Client: How does a small protein grip a surface where charged side chains lie among oily ones? Covering the oily groups risks stripping water from the charges. My target is a glyoxalase from Alphaproteobacteria.

Target sequence: MLGTIDTIRLFVFDLKKSIPFYTDVLGNEPAFQDEDCAIFQSGTVKLMLERVLPDDADEEEMVGRFTGISFAVQDIRKAFAELQARKVQFDGRPEIQPWGGALAHFFDPDGNVLTLVQYPTPD

Starting minibinder: RRVTKEDLDRLLDEFAAAHPGEFDPDDANAPNEAGQAFLEWLIAQGYEVTLPLAQLIKAYNIWEYERNR

Folding the sequences together gives this model.
């Protein structure tokens, strides 16, 4: 049987760029890093930046994808403004969804796409 | 004239020549800023760009990595 989700791997070309980016937007230093990876603790889940080589065709295709990784925020407009002030590029402004929440998508230095999500407040 | 993935290295060389020293290779935000600037530059040159911005950001980061090997 499967256990819990332990690690989400995120592929990058250059840890010298990726580590400062994720340290800044996550607000934490990596719990572990070496030449090949950096691991950030995100609640009970590890977010692992894994270095891959752009001249390896199979590895290159793992980078610059829509990752499906979503970070919950209390106030998506405030989070959007704060991240833009840190020069994070968004794929548009926060948009209300049919289910009542809001989403905004942003890019890391390798073109990986990540998401802010604000859930609707219960009535 | 539409931009294809095969064009990107040549077009990035032209873009960089038109923007000398504008993006710091040590800045973690440079690929994002450069990718957006590259898109805007391509449109200004008369290209049709159907590639997603994420692909332009990725292409710039690869281009810079290969230039600094």
């Amino acid at each position: 049987m499967l256990g819990t989700i332990d690690t989400i791997r995120l592929f990058v070309f250059d840890l010298k760029k990726s580590i400062p980016f994720y340290t800044d937007v996550l607000g934490n230093e990596p719990a572990f890093q070496d030449e090949d990876c950096a691991i950030f603790q995100s609640g009970t889940v590890k977010l692992m930046l894994e270095r891959v080589l752009p001249d390896d065709a199979d590895e290159e295709e793992m980078v610059g994808r829509f990752t499906g990784i979503s970070f919950a925020v209390q106030d998506i407009r405030k989070a959007f403004a704060e991240l833009q002030a840190r020069k994070v590029q968004f794929d548009g402004r926060p948009e209300i969804q049919p289910w009542g929440g809001a989403l905004a998508h942003f890019f890391d230095p390798d073109g990986n796409v990540l998401t802010l999500v604000q859930y609707p407040t219960p009535d | 004239r539409r931009v294809t993935k095969e064009d990107l290295d040549r077009l990035l060389d032209e873009f960089a020549a038109a923007h000398p020293g504008e993006f710091d290779p040590d800045d973690a935000n440079a690929p994002n800023e450069a990718g957006q600037a590259f898109l805007e530059w391509l449109i200004a040159q008369g290209y049709e760009v159907t590639l997603p911005l994420a692909q332009l950001i990725k292409a710039y980061n690869i281009w810079e990595y290969e230039r600094n090997r």

Consultant: Every structure and binding effect here is computed rather than measured. The starting design has no reliable predicted pose. It is our first working design, and each trial mutates and is compared with the best design so far.

Client: The first trial takes binder Lys58 to Leu, in helix 3, with no contacts yet assignable. True or false: the variant is predicted to bind less tightly.

Consultant: False; predicted binding is roughly equal. Trading a charge for a hydrocarbon still yields no settled pose, so Lys58 stays.

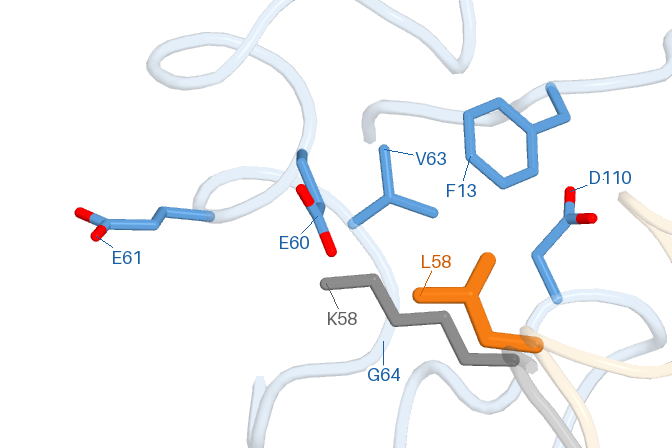
Lys58 to Leu near target Phe13, Glu60 and Val63, with the old side chain gray, the new one orange and target residues blue. The close-ups each come from a single predicted structure, whose polar contacts are dashed; some don't hold up in repeat predictions, and the text doesn't count them.

Client: Binder Asn61, on the same helix, also lacks assignable contacts. Would Asn61 to Lys change binding?

Consultant: Yes, the model has it binding more strongly, now in a definite pose. Lys61 forms a salt bridge with target Asp14 and rests against Asp110. These acidic neighbors probably outweigh the like charge of nearby target Lys17. Lys61 joins the working design.

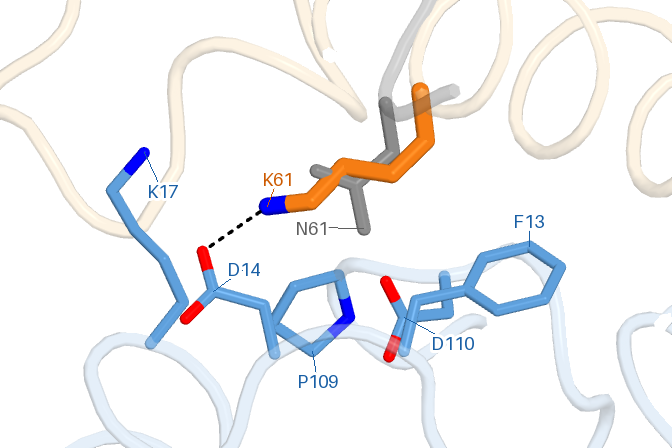
Asn61 to Lys, with target Asp14, Lys17 and Asp110.

Client: In helix 3, Leu53 lies against target Phe107. Binder Lys58 touches target Phe13, Glu60 and Val63, hydrogen-bonds to the latter two's backbones and salt-bridges to Glu60. Are Leu53 to Gln and Lys58 to Arg beneficial together?

Consultant: No, they are predicted to be detrimental, and the pose becomes uncertain. Glutamine may suit an aromatic ring less well, or arginine's broad tip may fit poorly. The pair cannot be separated, and both are dropped.

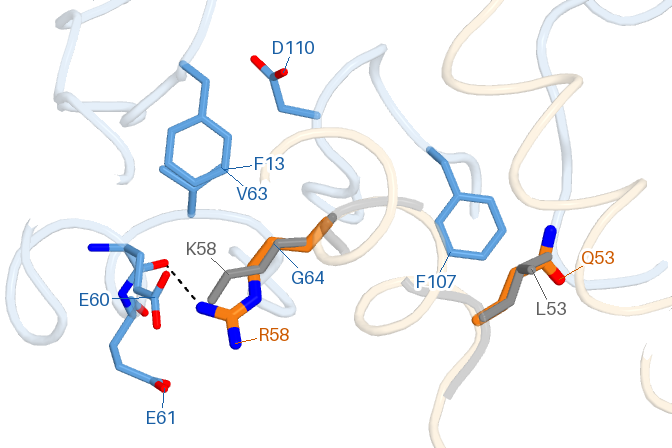
Lys58 to Arg and Leu53 to Gln, with target Phe13, Glu60, Val63 and Phe107.

Client: Binder Leu51, in a loop, has no consistent target contact, while Lys61 pairs with target Asp14. Do Leu51 to Lys and Lys61 to Asn tend to improve or spoil binding?

Consultant: They spoil predicted binding badly, leaving no dependable pose. Losing the salt bridge is a plausible cause, given the earlier result at 61, though Lys51 may contribute. Neither is kept.

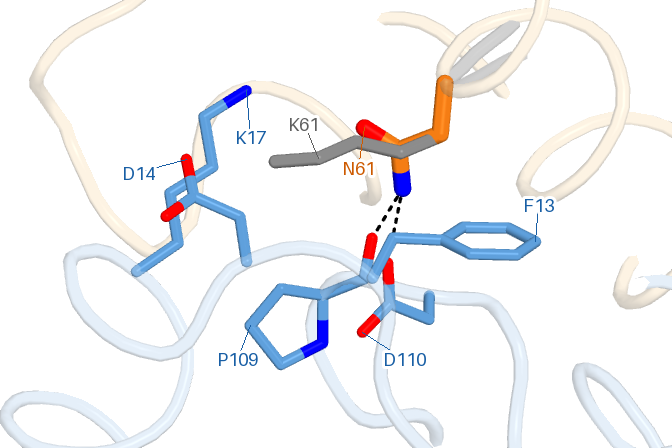
Lys61 to Asn, with target Asp14, Lys17 and Asp110.

Client: Gln36, in helix 2, touches and hydrogen-bonds to target Gln89. Ile57, in helix 3, sits against target Phe107, Asp110 and Gly111. Does combining Gln36 to Leu with Ile57 to Met strengthen the hold?

Consultant: No, computed binding weakens and the placement becomes unclear. Leucine's side chain cannot hydrogen-bond, and methionine is floppier than isoleucine. Either could be responsible, and we discard both.

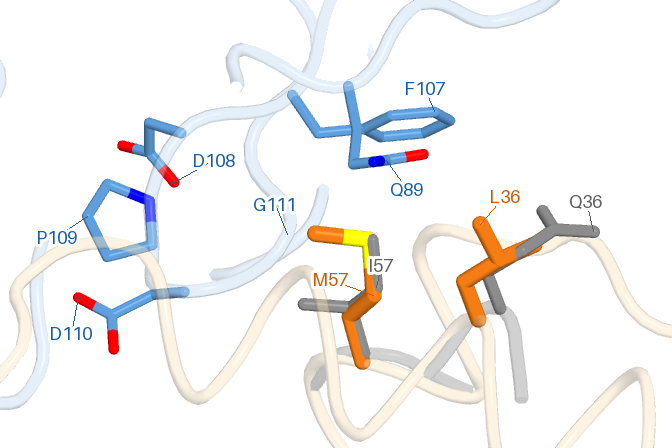
Ile57 to Met and Gln36 to Leu, with target Gln89, Phe107, Asp110 and Gly111.

Client: Binder Asp27, in a loop, grazes target Lys17. True or false: Asp27 to Glu loosens binding.

Consultant: False; the prediction is about equal. The longer acid still only brushes Lys17. Elsewhere, binder Pro31 meets Lys17 and Asn32 gains a hydrogen bond to target Asp108's backbone, without evident benefit. Asp27 stays.

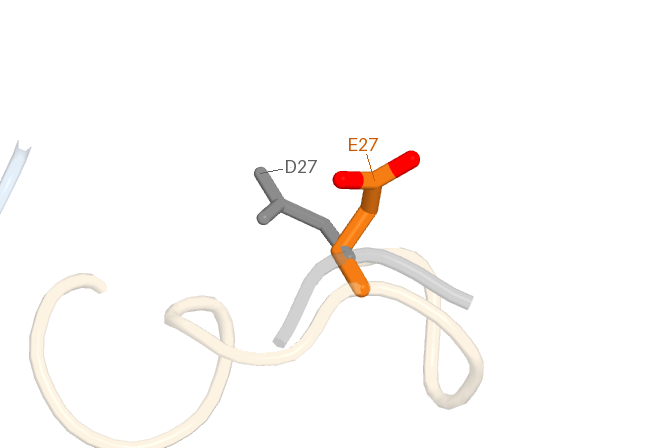
Asp27 to Glu, with no target residue close enough to draw.

Client: Glu64, in helix 3, also just reaches target Lys17. Would Glu64 to Val make a difference?

Consultant: Yes, modelled binding is weaker, with no trustworthy pose. So faint a contact hardly explains that, though valine does favor helices less than glutamate. We keep Glu64.

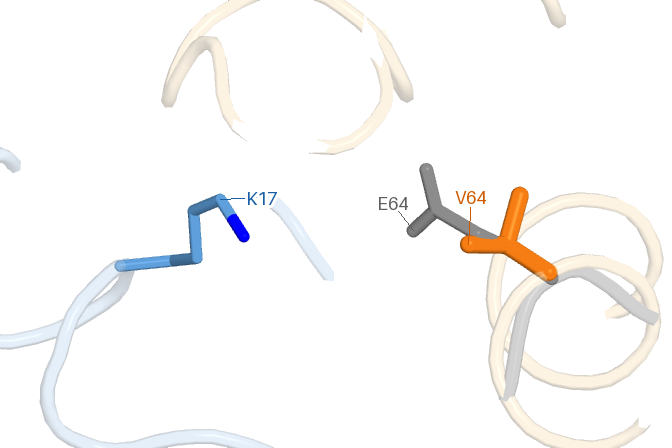
Glu64 to Val, with target Lys17.

Client: The binder's Ala17, in helix 1, makes no lasting contact with the target. Can Ala17 to Glu be considered beneficial?

Consultant: No, it is inconsequential in the prediction. Glutamate finds no partner either, so it is not adopted.

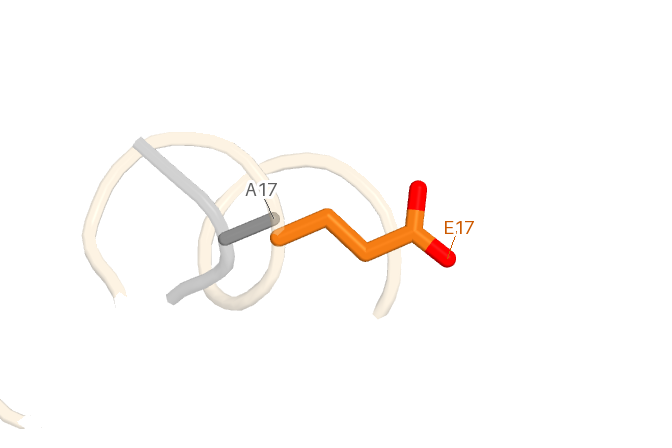
Ala17 to Glu, with no target residue within drawing range.

Client: Gln55, in helix 3, hydrogen-bonds to the backbone of target Gly64. Does Gln55 to Met help or harm binding?

Consultant: It is predicted to harm it, and the pose is no longer well defined. Methionine has similar length but no amide, suggesting that the hydrogen bond matters. Gln55 stays.

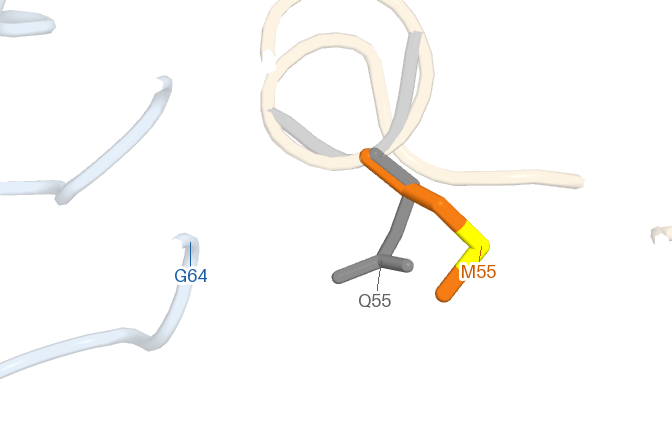
Gln55 to Met, laid onto the earlier design's pose, with target Gly64.

Client: Asn32, in helix 2, contacts target Gln89 and hydrogen-bonds to Phe107's backbone. Does Asn32 to Thr tighten the grip?

Consultant: Yes, predicted binding strengthens greatly. Thr32 keeps the Gln89 contact but loses the hydrogen bond. Binder Pro31 settles against target Lys17, while Glu64 approaches the like-charged target Asp14. These contacts scarcely explain so large a gain; perhaps compact threonine seats the helix better. Thr32 is carried forward.

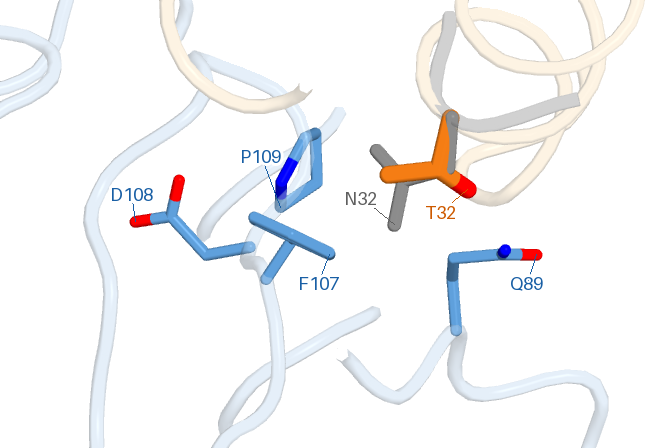
Asn32 to Thr, with target Gln89, Phe107, Asp108 and Pro109.

Client: Asn29, in helix 2, leans on target Lys87, and Ala54, in helix 3, on Phe107. True or false: Asn29 to Glu with Ala54 to Ile weakens binding.

Consultant: True, the prediction is far weaker, with no clear pose. Isoleucine may crowd a space that fits alanine, but Glu29 could also be at fault despite the neighboring positive charge. Both are rejected.

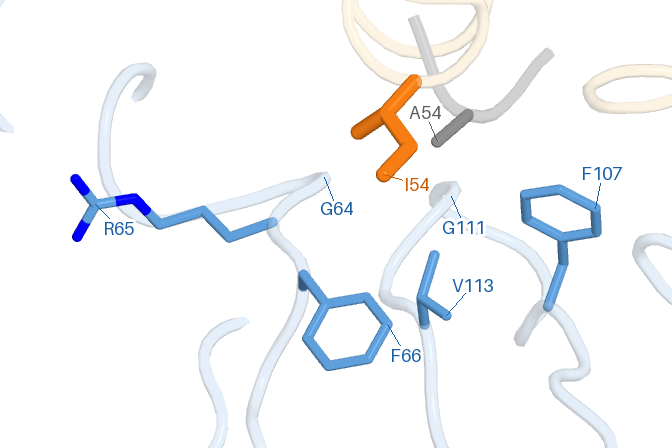
Ala54 to Ile, with target Gly64, Phe66, Phe107, Gly111 and Val113.

Client: With Thr32 present, binder Ala17 still has no regular target contact. Would Ala17 to Glu alter binding now?

Consultant: No, essentially no change is predicted. Glu17 again seems to lie outside the interface, and alanine remains.

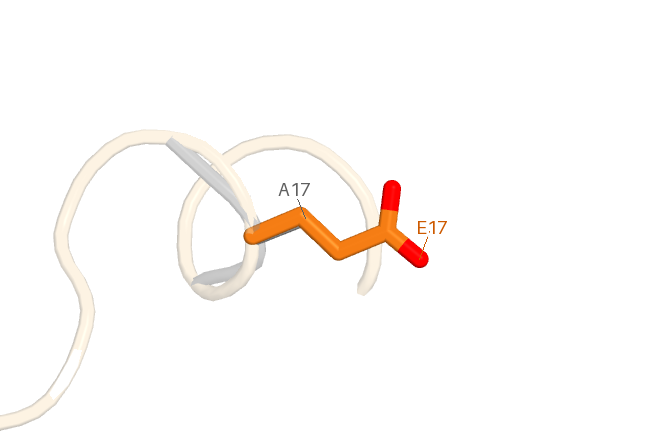
Ala17 to Glu, with no target residue near enough to show.

Client: Binder Asp27 still skims target Lys17. Is Asp27 to Glu beneficial in this working design?

Consultant: No, this time the model finds it detrimental. Glu27 makes the same marginal contact, which leaves the loss unexplained. A mutation that is neutral in one design need not be in another. We retain Asp27.

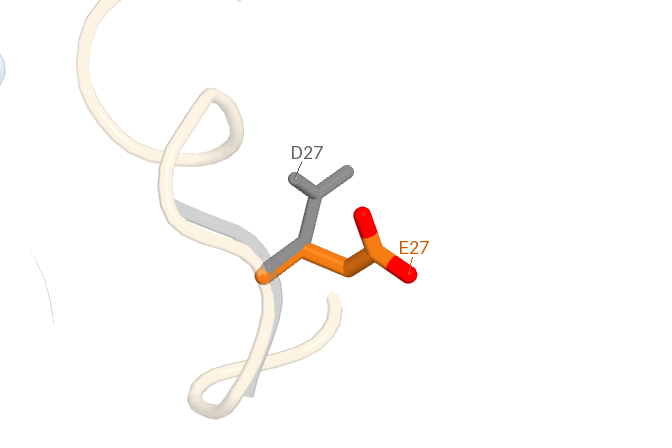
Asp27 to Glu, with no target residue in drawing range.

Client: Glu33, in helix 2, lightly brushes target Lys87. Does Glu33 to Ile improve or spoil binding?

Consultant: It seems to do neither in the prediction. Isoleucine has no persistent contact, so that glancing pairing of opposite charges probably contributes little. Glu33 stays.

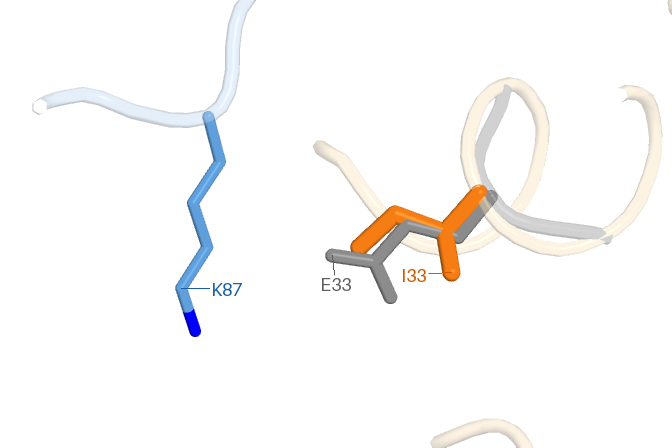
Glu33 to Ile, with target Lys87.

Client: Arg69, at the binder's tail, just reaches target Asp55. Does Arg69 to Glu strengthen the hold?

Consultant: No, expected binding gets weaker. Glu69 puts a negative charge near Asp55, probably replacing mild attraction with repulsion. Arg69 remains.

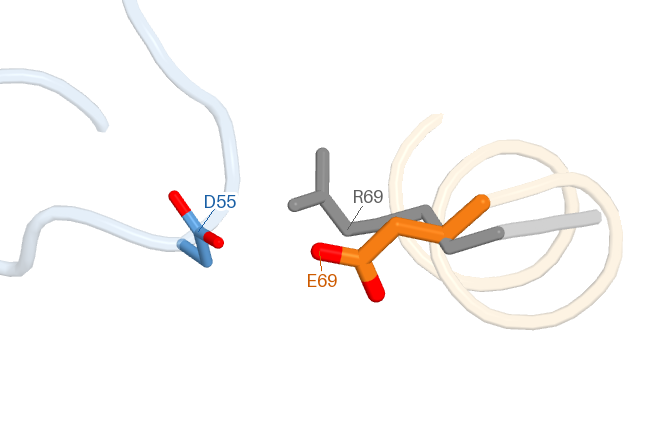
Arg69 to Glu, with target Asp55.

Client: Binder Pro25, in a loop, hydrogen-bonds through its backbone to target Lys17. Ile62, in helix 3, contacts target Phe13 and Glu60. True or false: Pro25 to Thr with Ile62 to Lys binds less tightly.

Consultant: False; it is predicted to bind more tightly. Thr25 preserves the backbone bond. Lys62 keeps both contacts, adds target Pro54 and salt-bridges to Glu60. Binder Leu53 gains contact with target Gln89, while Thr32 eases off Gln89 and Lys61 off Asp110. Lysine's hydrocarbon stem and charged tip plausibly suit this mixed patch, but neither mutation is tested alone. Both enter the working design.

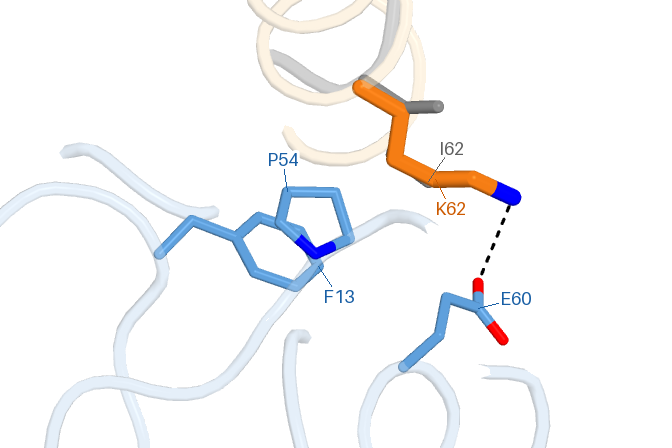
Ile62 to Lys, with target Phe13, Pro54 and Glu60.

Client: Ile43, in helix 2, has no sustained target contact. Would Ile43 to Glu change anything?

Consultant: No, computed binding is essentially the same. Glutamate also stays clear of the target, and we leave Ile43.

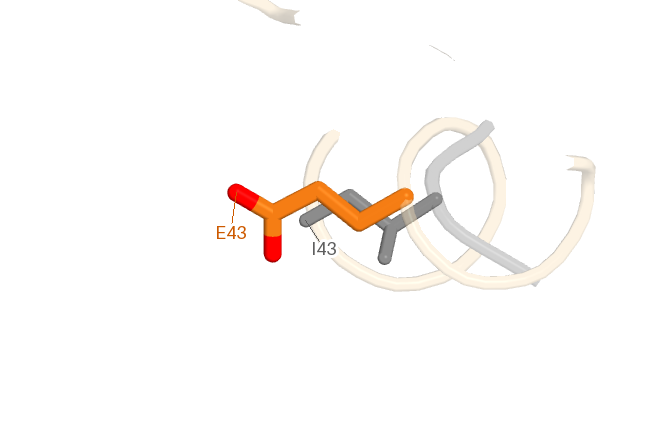
Ile43 to Glu, with no target residue close enough to appear.

Client: Binder Thr32 now only grazes target Gln89, Phe107, Asp108 and Pro109. Can Thr32 to Asn be regarded as beneficial?

Consultant: No, it is predicted to be severely detrimental. Asn32 regains the Gln89 contact and the bond to Phe107's backbone. Binder Lys61 returns to target Asp110, while Leu53 leaves Gln89. Threonine thus wins in both directions, perhaps through shape, and an extra hydrogen bond is no guarantee of benefit. Thr32 stays.

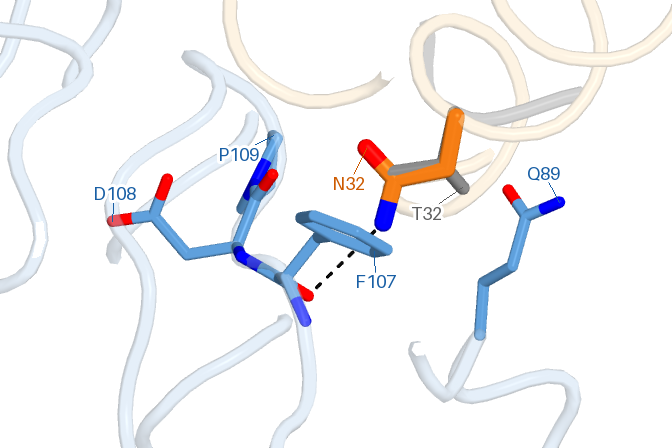
Thr32 to Asn, with target Gln89, Phe107, Asp108 and Pro109.

Client: Which design is best overall?

Consultant: The one carrying Pro25 to Thr, Asn32 to Thr, Asn61 to Lys and Ile62 to Lys. It is predicted to bind far better than the start, with a confidently modelled interface.

Final sequence: RRVTKEDLDRLLDEFAAAHPGEFDTDDANAPTEAGQAFLEWLIAQGYEVTLPLAQLIKAYKKWEYERNR

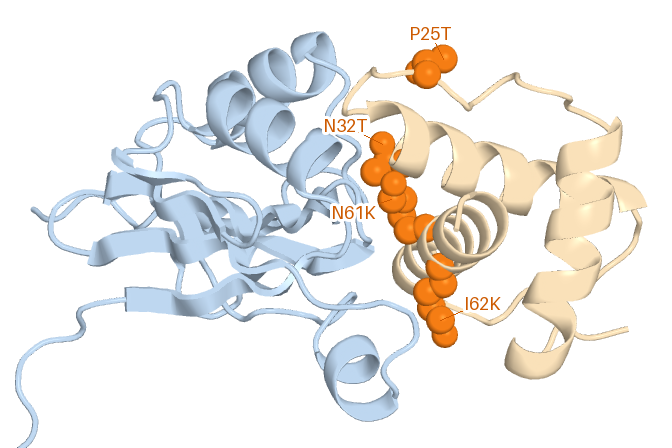
The whole final complex, with the target pale blue, the binder pale orange and side chains differing from the start as orange spheres.

Client: What does this target want from a binder?

Consultant: The predictions favor lysines along helix 3: binder Lys61 facing target Asp14, and Lys58 and Lys62 pairing with Glu60 while lying against Phe13. Nonpolar Leu53, Ala54 and Ile57 cover target Phe107, although none is tested alone. Binder Ala28 rests on target Lys17 and Phe21, Pro31 on Lys17 and Pro109, and Tyr65 on Pro54 and Asp55.

They also favor threonine at binder position 32 and an amide at 55 for target Gly64's backbone. Binder Gln36 and Asn29 supply further hydrogen bonds, to target Gln89 and the Arg86 backbone. Binder positions 17, 33 and 43 tolerate the changes tried. The predictions argue against asparagine at 32 or 61, methionine at 55, valine at 64, glutamate at 27 alongside Thr32, and an acid at 69 beside target Asp55.